Student: The target is Pseudomonas Na(+)-translocating NADH-quinone reductase subunit C, possibly just one domain: MTDVHGLVAGSVPAEQFDLLLEGTDIRGVKVSAALKLHLVNGLTPKEACEQTGADRSQFSLRLKSIRIVNDRVARLVKFYAIA

The starting binder is a nanobody, numbered sequentially rather than by an antibody scheme: QVQLVESGGGLVQAGGSLRLSCAVSGRIPSTDDFGWFRQAPGKEREFVATILSKVGFTLYADSVKGRFTISRDTAKNMVFLQMNSLKIEDTALYYCAVLEFENDDYPVTVSDVAYWGQGTQVTVSS

Where do they meet?

Tutor: The nanobody's CDR2 and CDR3 cover a target loop containing R27 and G28, and a helical surface including V29, K30, S32, A33, K36, L37, Q51 and T52. Every structure and outcome here is predicted, with no binding measurements involved.

Student: Take F to G at position 57 and Y to F at 106. F57 rests on target V29, S32, A33 and K36; Y106 grazes target R27 and G28. True or false: predicted binding weakens.

Tutor: True, greatly, and no reliable pose emerges. Glycine may leave that broad patch uncovered, though both substitutions could contribute.

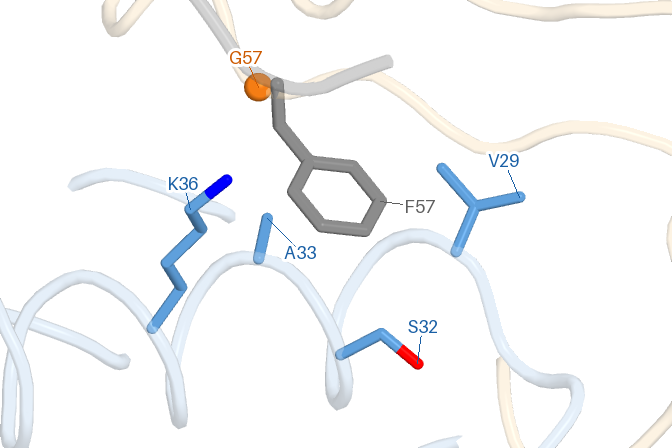
F to G at position 57 near target V29, S32, A33 and K36, with the old side chain gray, the new orange and target residues blue. Here and below, any dashes link polar atoms that lie close in one sampled model; the description keeps to bonds found in a majority of the models.

Student: With L to P at position 52 and F to L at 57, both touching target V29, does the hold change?

Tutor: Yes, the predicted hold is far weaker, and the placement uncertain. Proline may distort CDR2, and leucine offers less surface than a ring.

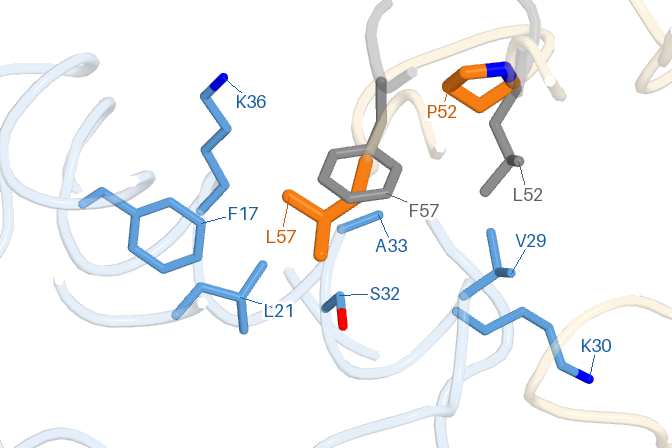
L to P at 52 and F to L at 57, overlaid on the earlier pose near target V29 and A33.

Student: Are T to I at position 50 and D to N at 105 likely harmful? T50 contacts target V29; D105 brushes target Q58 and R62.

Tutor: Yes, predicted binding drops. I50 still meets V29, but N105 only brushes Q58. Binder L59 loses V29, and F101 loses its backbone hydrogen bond to target K30, suggesting a shifted fit.

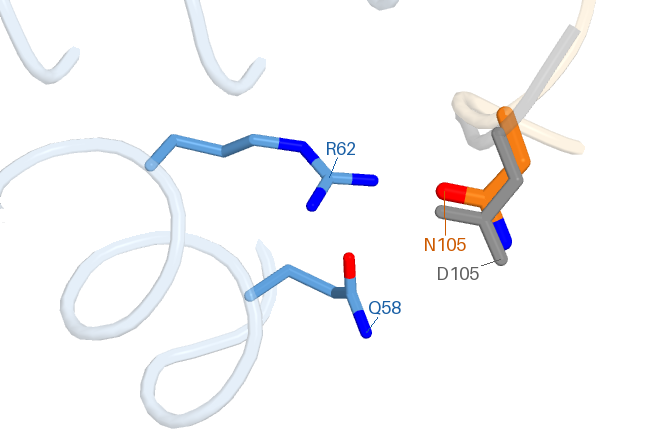
D to N at 105 beside target Q58 and R62.

Student: Consider L to F at position 52, against target V29, and D to E at 104. D104 lies against target G28 and K30 and hydrogen-bonds to the backbone from G28 through V31. True or false: modelled binding weakens.

Tutor: True, sharply, with no dependable pose. Aspartate seems sized to cap the start of that helix; glutamate may overreach, or phenylalanine may crowd V29.

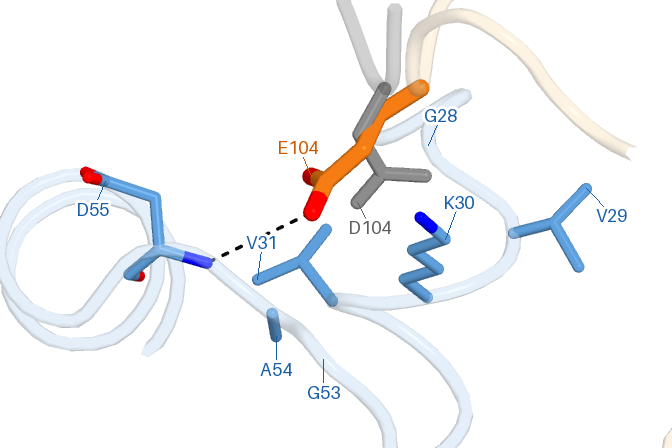
D to E at 104 near target G28, V29, K30 and V31.

Student: Does the hold change with L to M at position 59, Y to E at 106 and P to W at 107? L59 contacts target V29, Y106 grazes R27 and G28, and P107 rests on R27.

Tutor: Yes, the predicted hold improves, and all three enter the baseline. M59 keeps V29, W107 lies against R27, and E106 forms a salt bridge with that arginine. Charge pairing and a broad ring plausibly suit it, but the credit is shared.

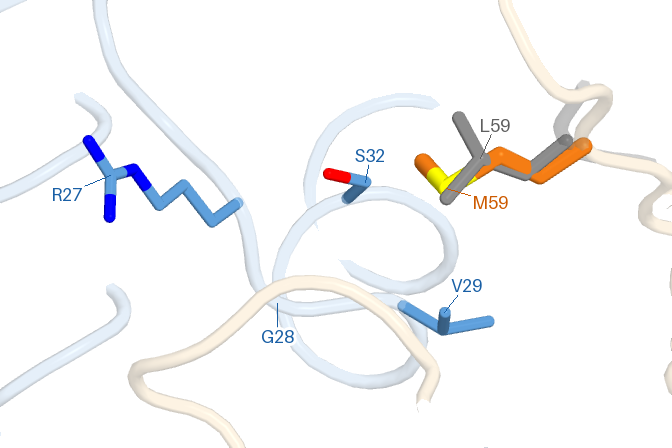
L to M at 59 near target R27, G28, V29 and S32.

Student: Are F to Y at position 57, M to L at 59 and W to P at 107 likely harmful? They currently touch the target's V29-to-K36 patch, V29 and R27, respectively.

Tutor: Yes, this design is predicted to bind less well. All three keep their partners, so the contacts don't explain it.

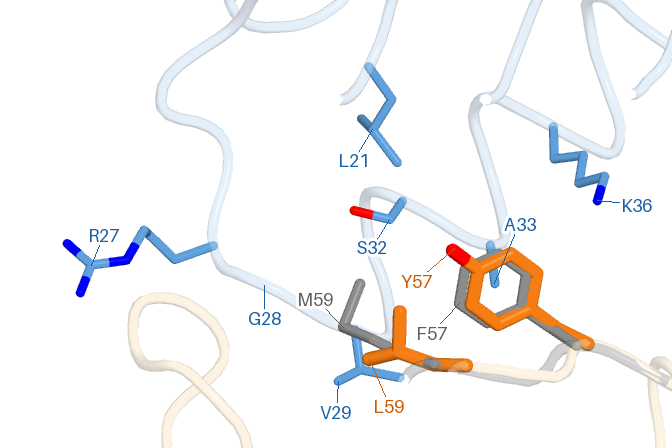
F to Y at 57 and M to L at 59 around target V29, S32, A33 and K36.

Student: Take V to A at position 55 and E to P at 106. V55 nestles against target L37, Q51 and T52; E106 pairs with R27. True or false: predicted binding weakens.

Tutor: True, by a wide margin, and no pose is trustworthy. Alanine probably underfills its patch, while proline removes the charge.

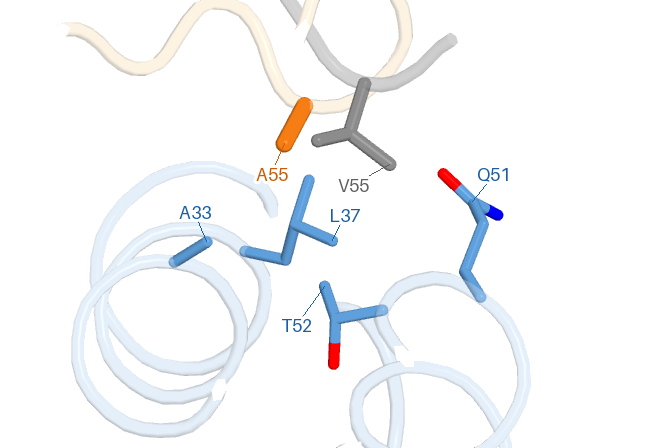
V to A at 55 near target L37, Q51 and T52.

Student: Do L to G at position 52 and F to H at 101 change the hold? Both touch target V29; F101 also contacts K30, including a backbone hydrogen bond.

Tutor: Yes, the modelled hold falls steeply, without a clear pose. Both substitutions likely remove hydrophobic cover from V29.

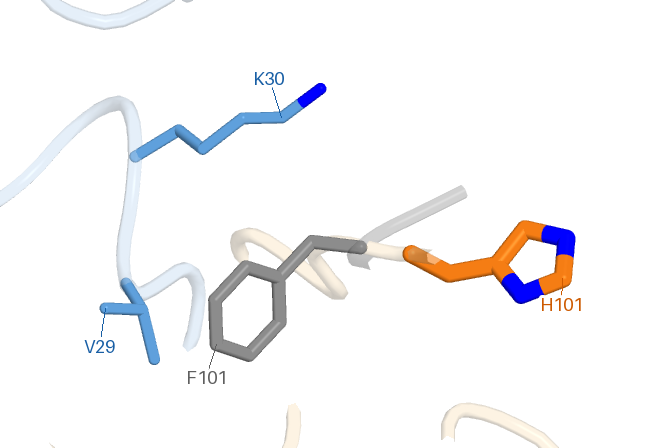
F to H at 101, overlaid on the earlier pose beside target V29 and K30.

Student: Are M to L at position 59, W to S at 107 and S to K at 111 likely harmful? M59 touches target V29, W107 touches R27, and S111 has no consistent partner.

Tutor: No, they are predicted to be about neutral, and the baseline stays. L59 and S107 only graze their partners, and K111 finds none. Binder T50 loses its V29 contact, and D104 its backbone bond to G28. The contacts don't explain this tolerance, but methionine and tryptophan appear dispensable here.

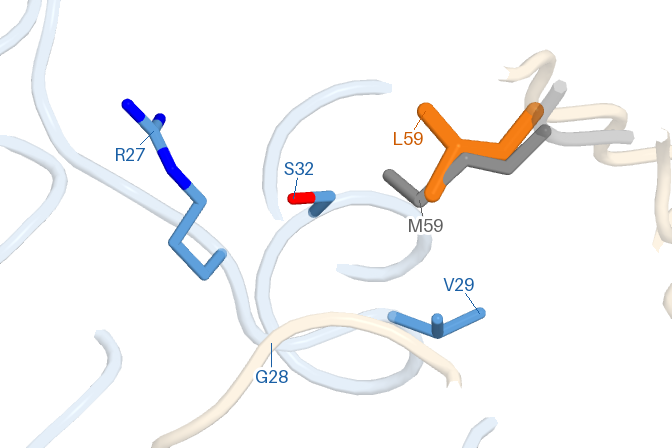
M to L at 59 near target G28, V29 and S32.

Student: Consider F to P at position 57, D to N at 105 and E to R at 106. F57 covers the target's V29-to-K36 patch, D105 skims R27 and R62, and E106 pairs with R27. True or false: computed binding weakens.

Tutor: True, drastically, with no credible pose. The aromatic ring is gone, and R106 probably repels R27.

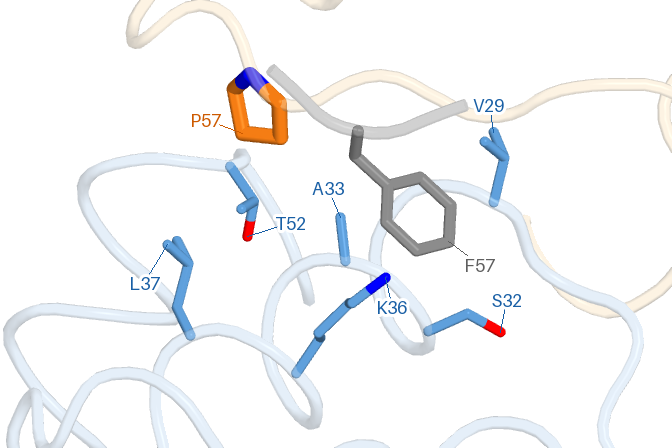
F to P at 57 near target V29, S32, A33 and K36.

Student: Do L to V at position 52 and V to T at 55 change the hold? L52 contacts target V29; V55 contacts L37, Q51 and T52.

Tutor: Yes, the predicted hold is much poorer. V52 hardly reaches V29, and T55 keeps only L37. Shortening one side chain and making the other polar probably loosens the packing.

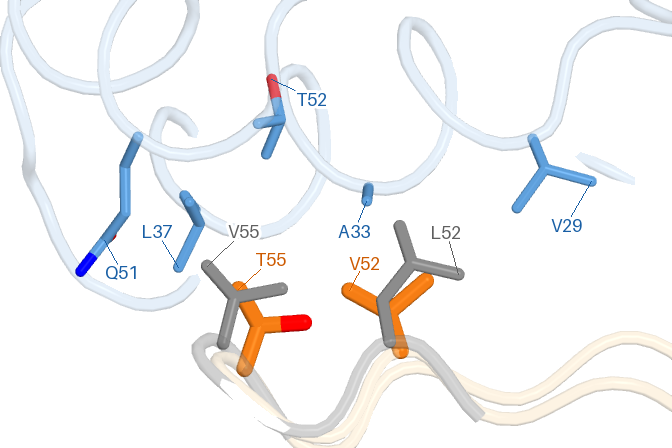
L to V at 52 and V to T at 55 near target V29, L37, Q51 and T52.

Student: Are F to Y at position 57 and F to L at 101 likely harmful? F57 covers the target's V29-to-K36 patch; F101 meets V29 and K30.

Tutor: No, they are predicted to help, and both join the baseline. Each keeps its contacts. Binder V108 gains V29 as T50 slips away, and D104 loses its backbone bond to G28. Repacking around V29 may explain the gain, though neither substitution is isolated.

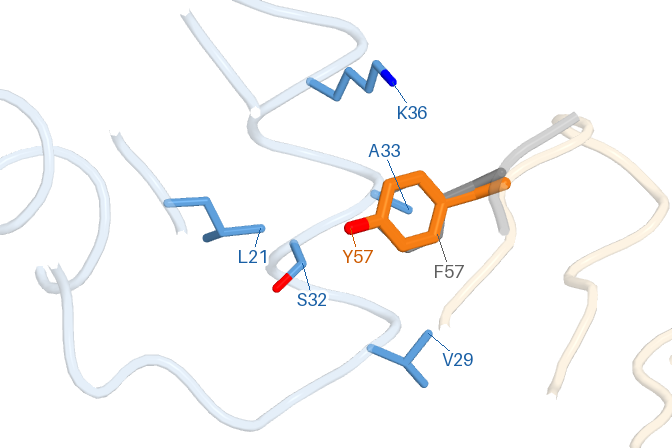
F to Y at 57 near target V29, S32, A33 and K36.

Student: Take M to L at position 59, E to N at 102 and W to P at 107. These touch target V29, K30 (faintly) and R27, respectively. True or false: predicted binding weakens.

Tutor: True, greatly. Those contacts persist, and binder D105 gains a salt bridge to target R62, but E106 loses its bridge to R27. Perhaps proline reshapes CDR3, although that bridge survives the earlier return to proline.

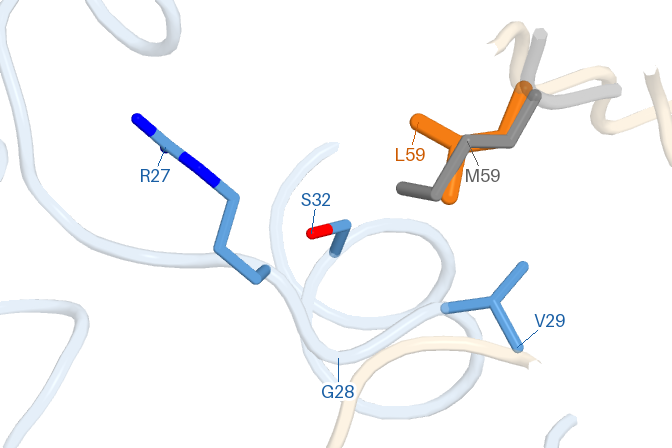
M to L at 59 near target R27, G28, V29 and S32.

Student: Do E to Y at position 106 and W to P at 107, both contacting target R27, change the hold?

Tutor: Yes, the expected hold is far weaker. P107 still meets R27, but Y106 merely brushes R27 and G28. With no salt bridge or tryptophan ring, this suggests the pair matters.

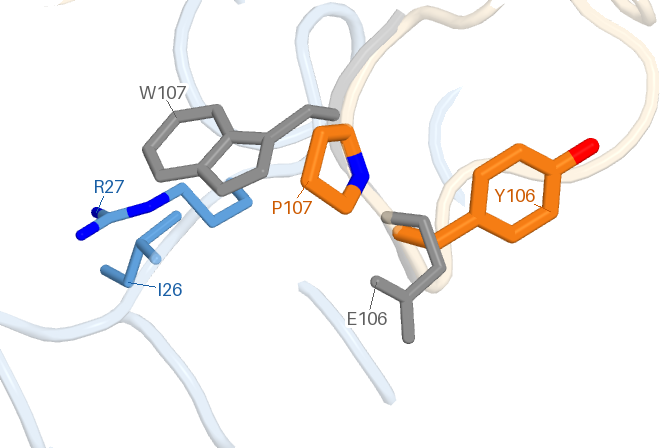
E to Y at 106 and W to P at 107 beside target I26 and R27.

Student: Are Y to N at position 57, D to E at 104 and V to L at 108 likely harmful? Y57 covers the target's V29-to-K36 patch, D104 bonds to its V29-to-V31 backbone, and V108 touches V29.

Tutor: Yes, severely so in the prediction, which yields no settled pose. Losing the ring and lengthening the helix cap are both plausible causes.

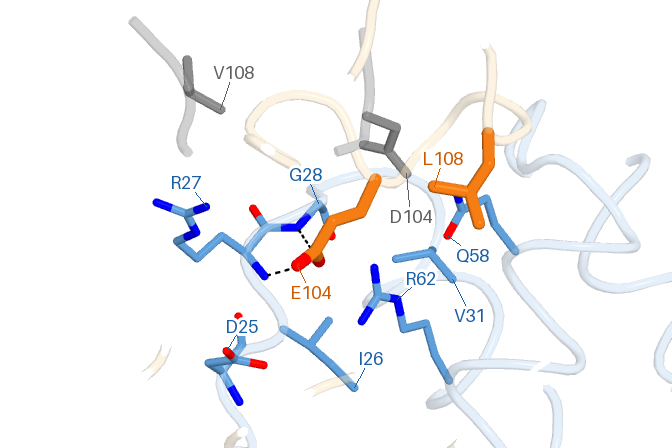
D to E at 104 and V to L at 108 near target R27, G28 and V31.

Student: Consider T to I at position 50, Y to S at 57 and W to E at 107. T50 grazes target V29, Y57 covers the V29-to-K36 patch, and W107 rests on R27. True or false: modelled binding weakens.

Tutor: True, substantially, and the placement is unreliable. Serine likely exposes the patch, as other replacements lacking an aromatic ring may do.

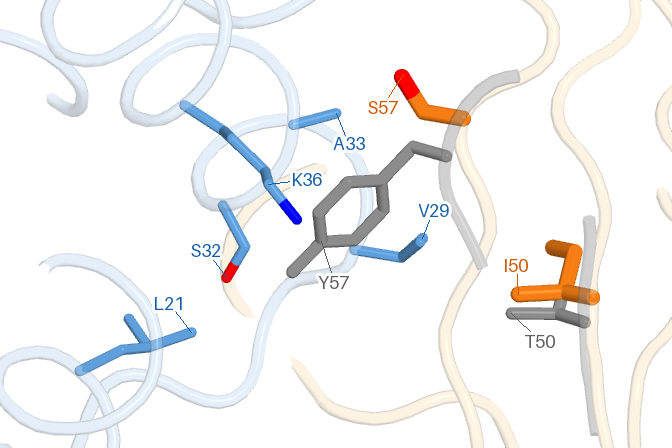
T to I at 50 and Y to S at 57 near target V29, S32, A33 and K36.

Student: Which design comes out best?

Tutor: The one carrying Y57, M59, L101, E106 and W107, with a confident modelled interface and far better predicted binding than the start: QVQLVESGGGLVQAGGSLRLSCAVSGRIPSTDDFGWFRQAPGKEREFVATILSKVGYTMYADSVKGRFTISRDTAKNMVFLQMNSLKIEDTALYYCAVLELENDDEWVTVSDVAYWGQGTQVTVSS

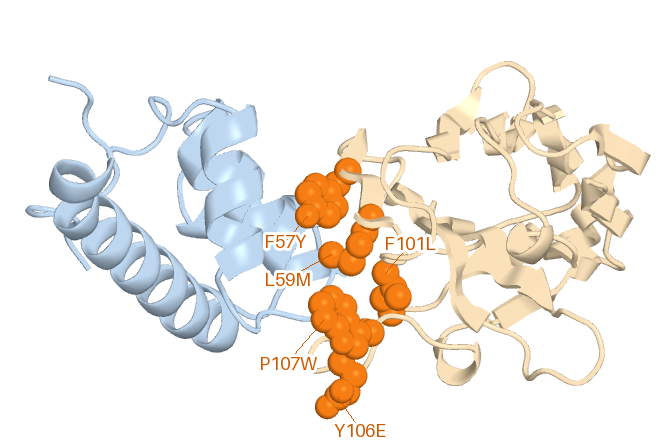
The final complex, with the target pale blue, the binder pale orange and side chains differing from the start as orange spheres.

Student: What does this target want from a binder?

Tutor: The predictions favor hydrophobic cover around target V29, supplied by binder L52, M59, L101 and V108, with an aromatic ring at 57 extending over S32, A33 and K36. They favor valine at 55 against target L37, Q51 and T52, aspartate at 104 for the helix backbone, and glutamate at 106 facing R27. Tryptophan fits at 107, though serine is tolerated in one combination.

They disfavor designs that remove the ring at 57, replace L52 or V55, lengthen D104, drop the negative charge at 106 or restore proline at 107. Because substitutions always come in groups, each preference is an inference.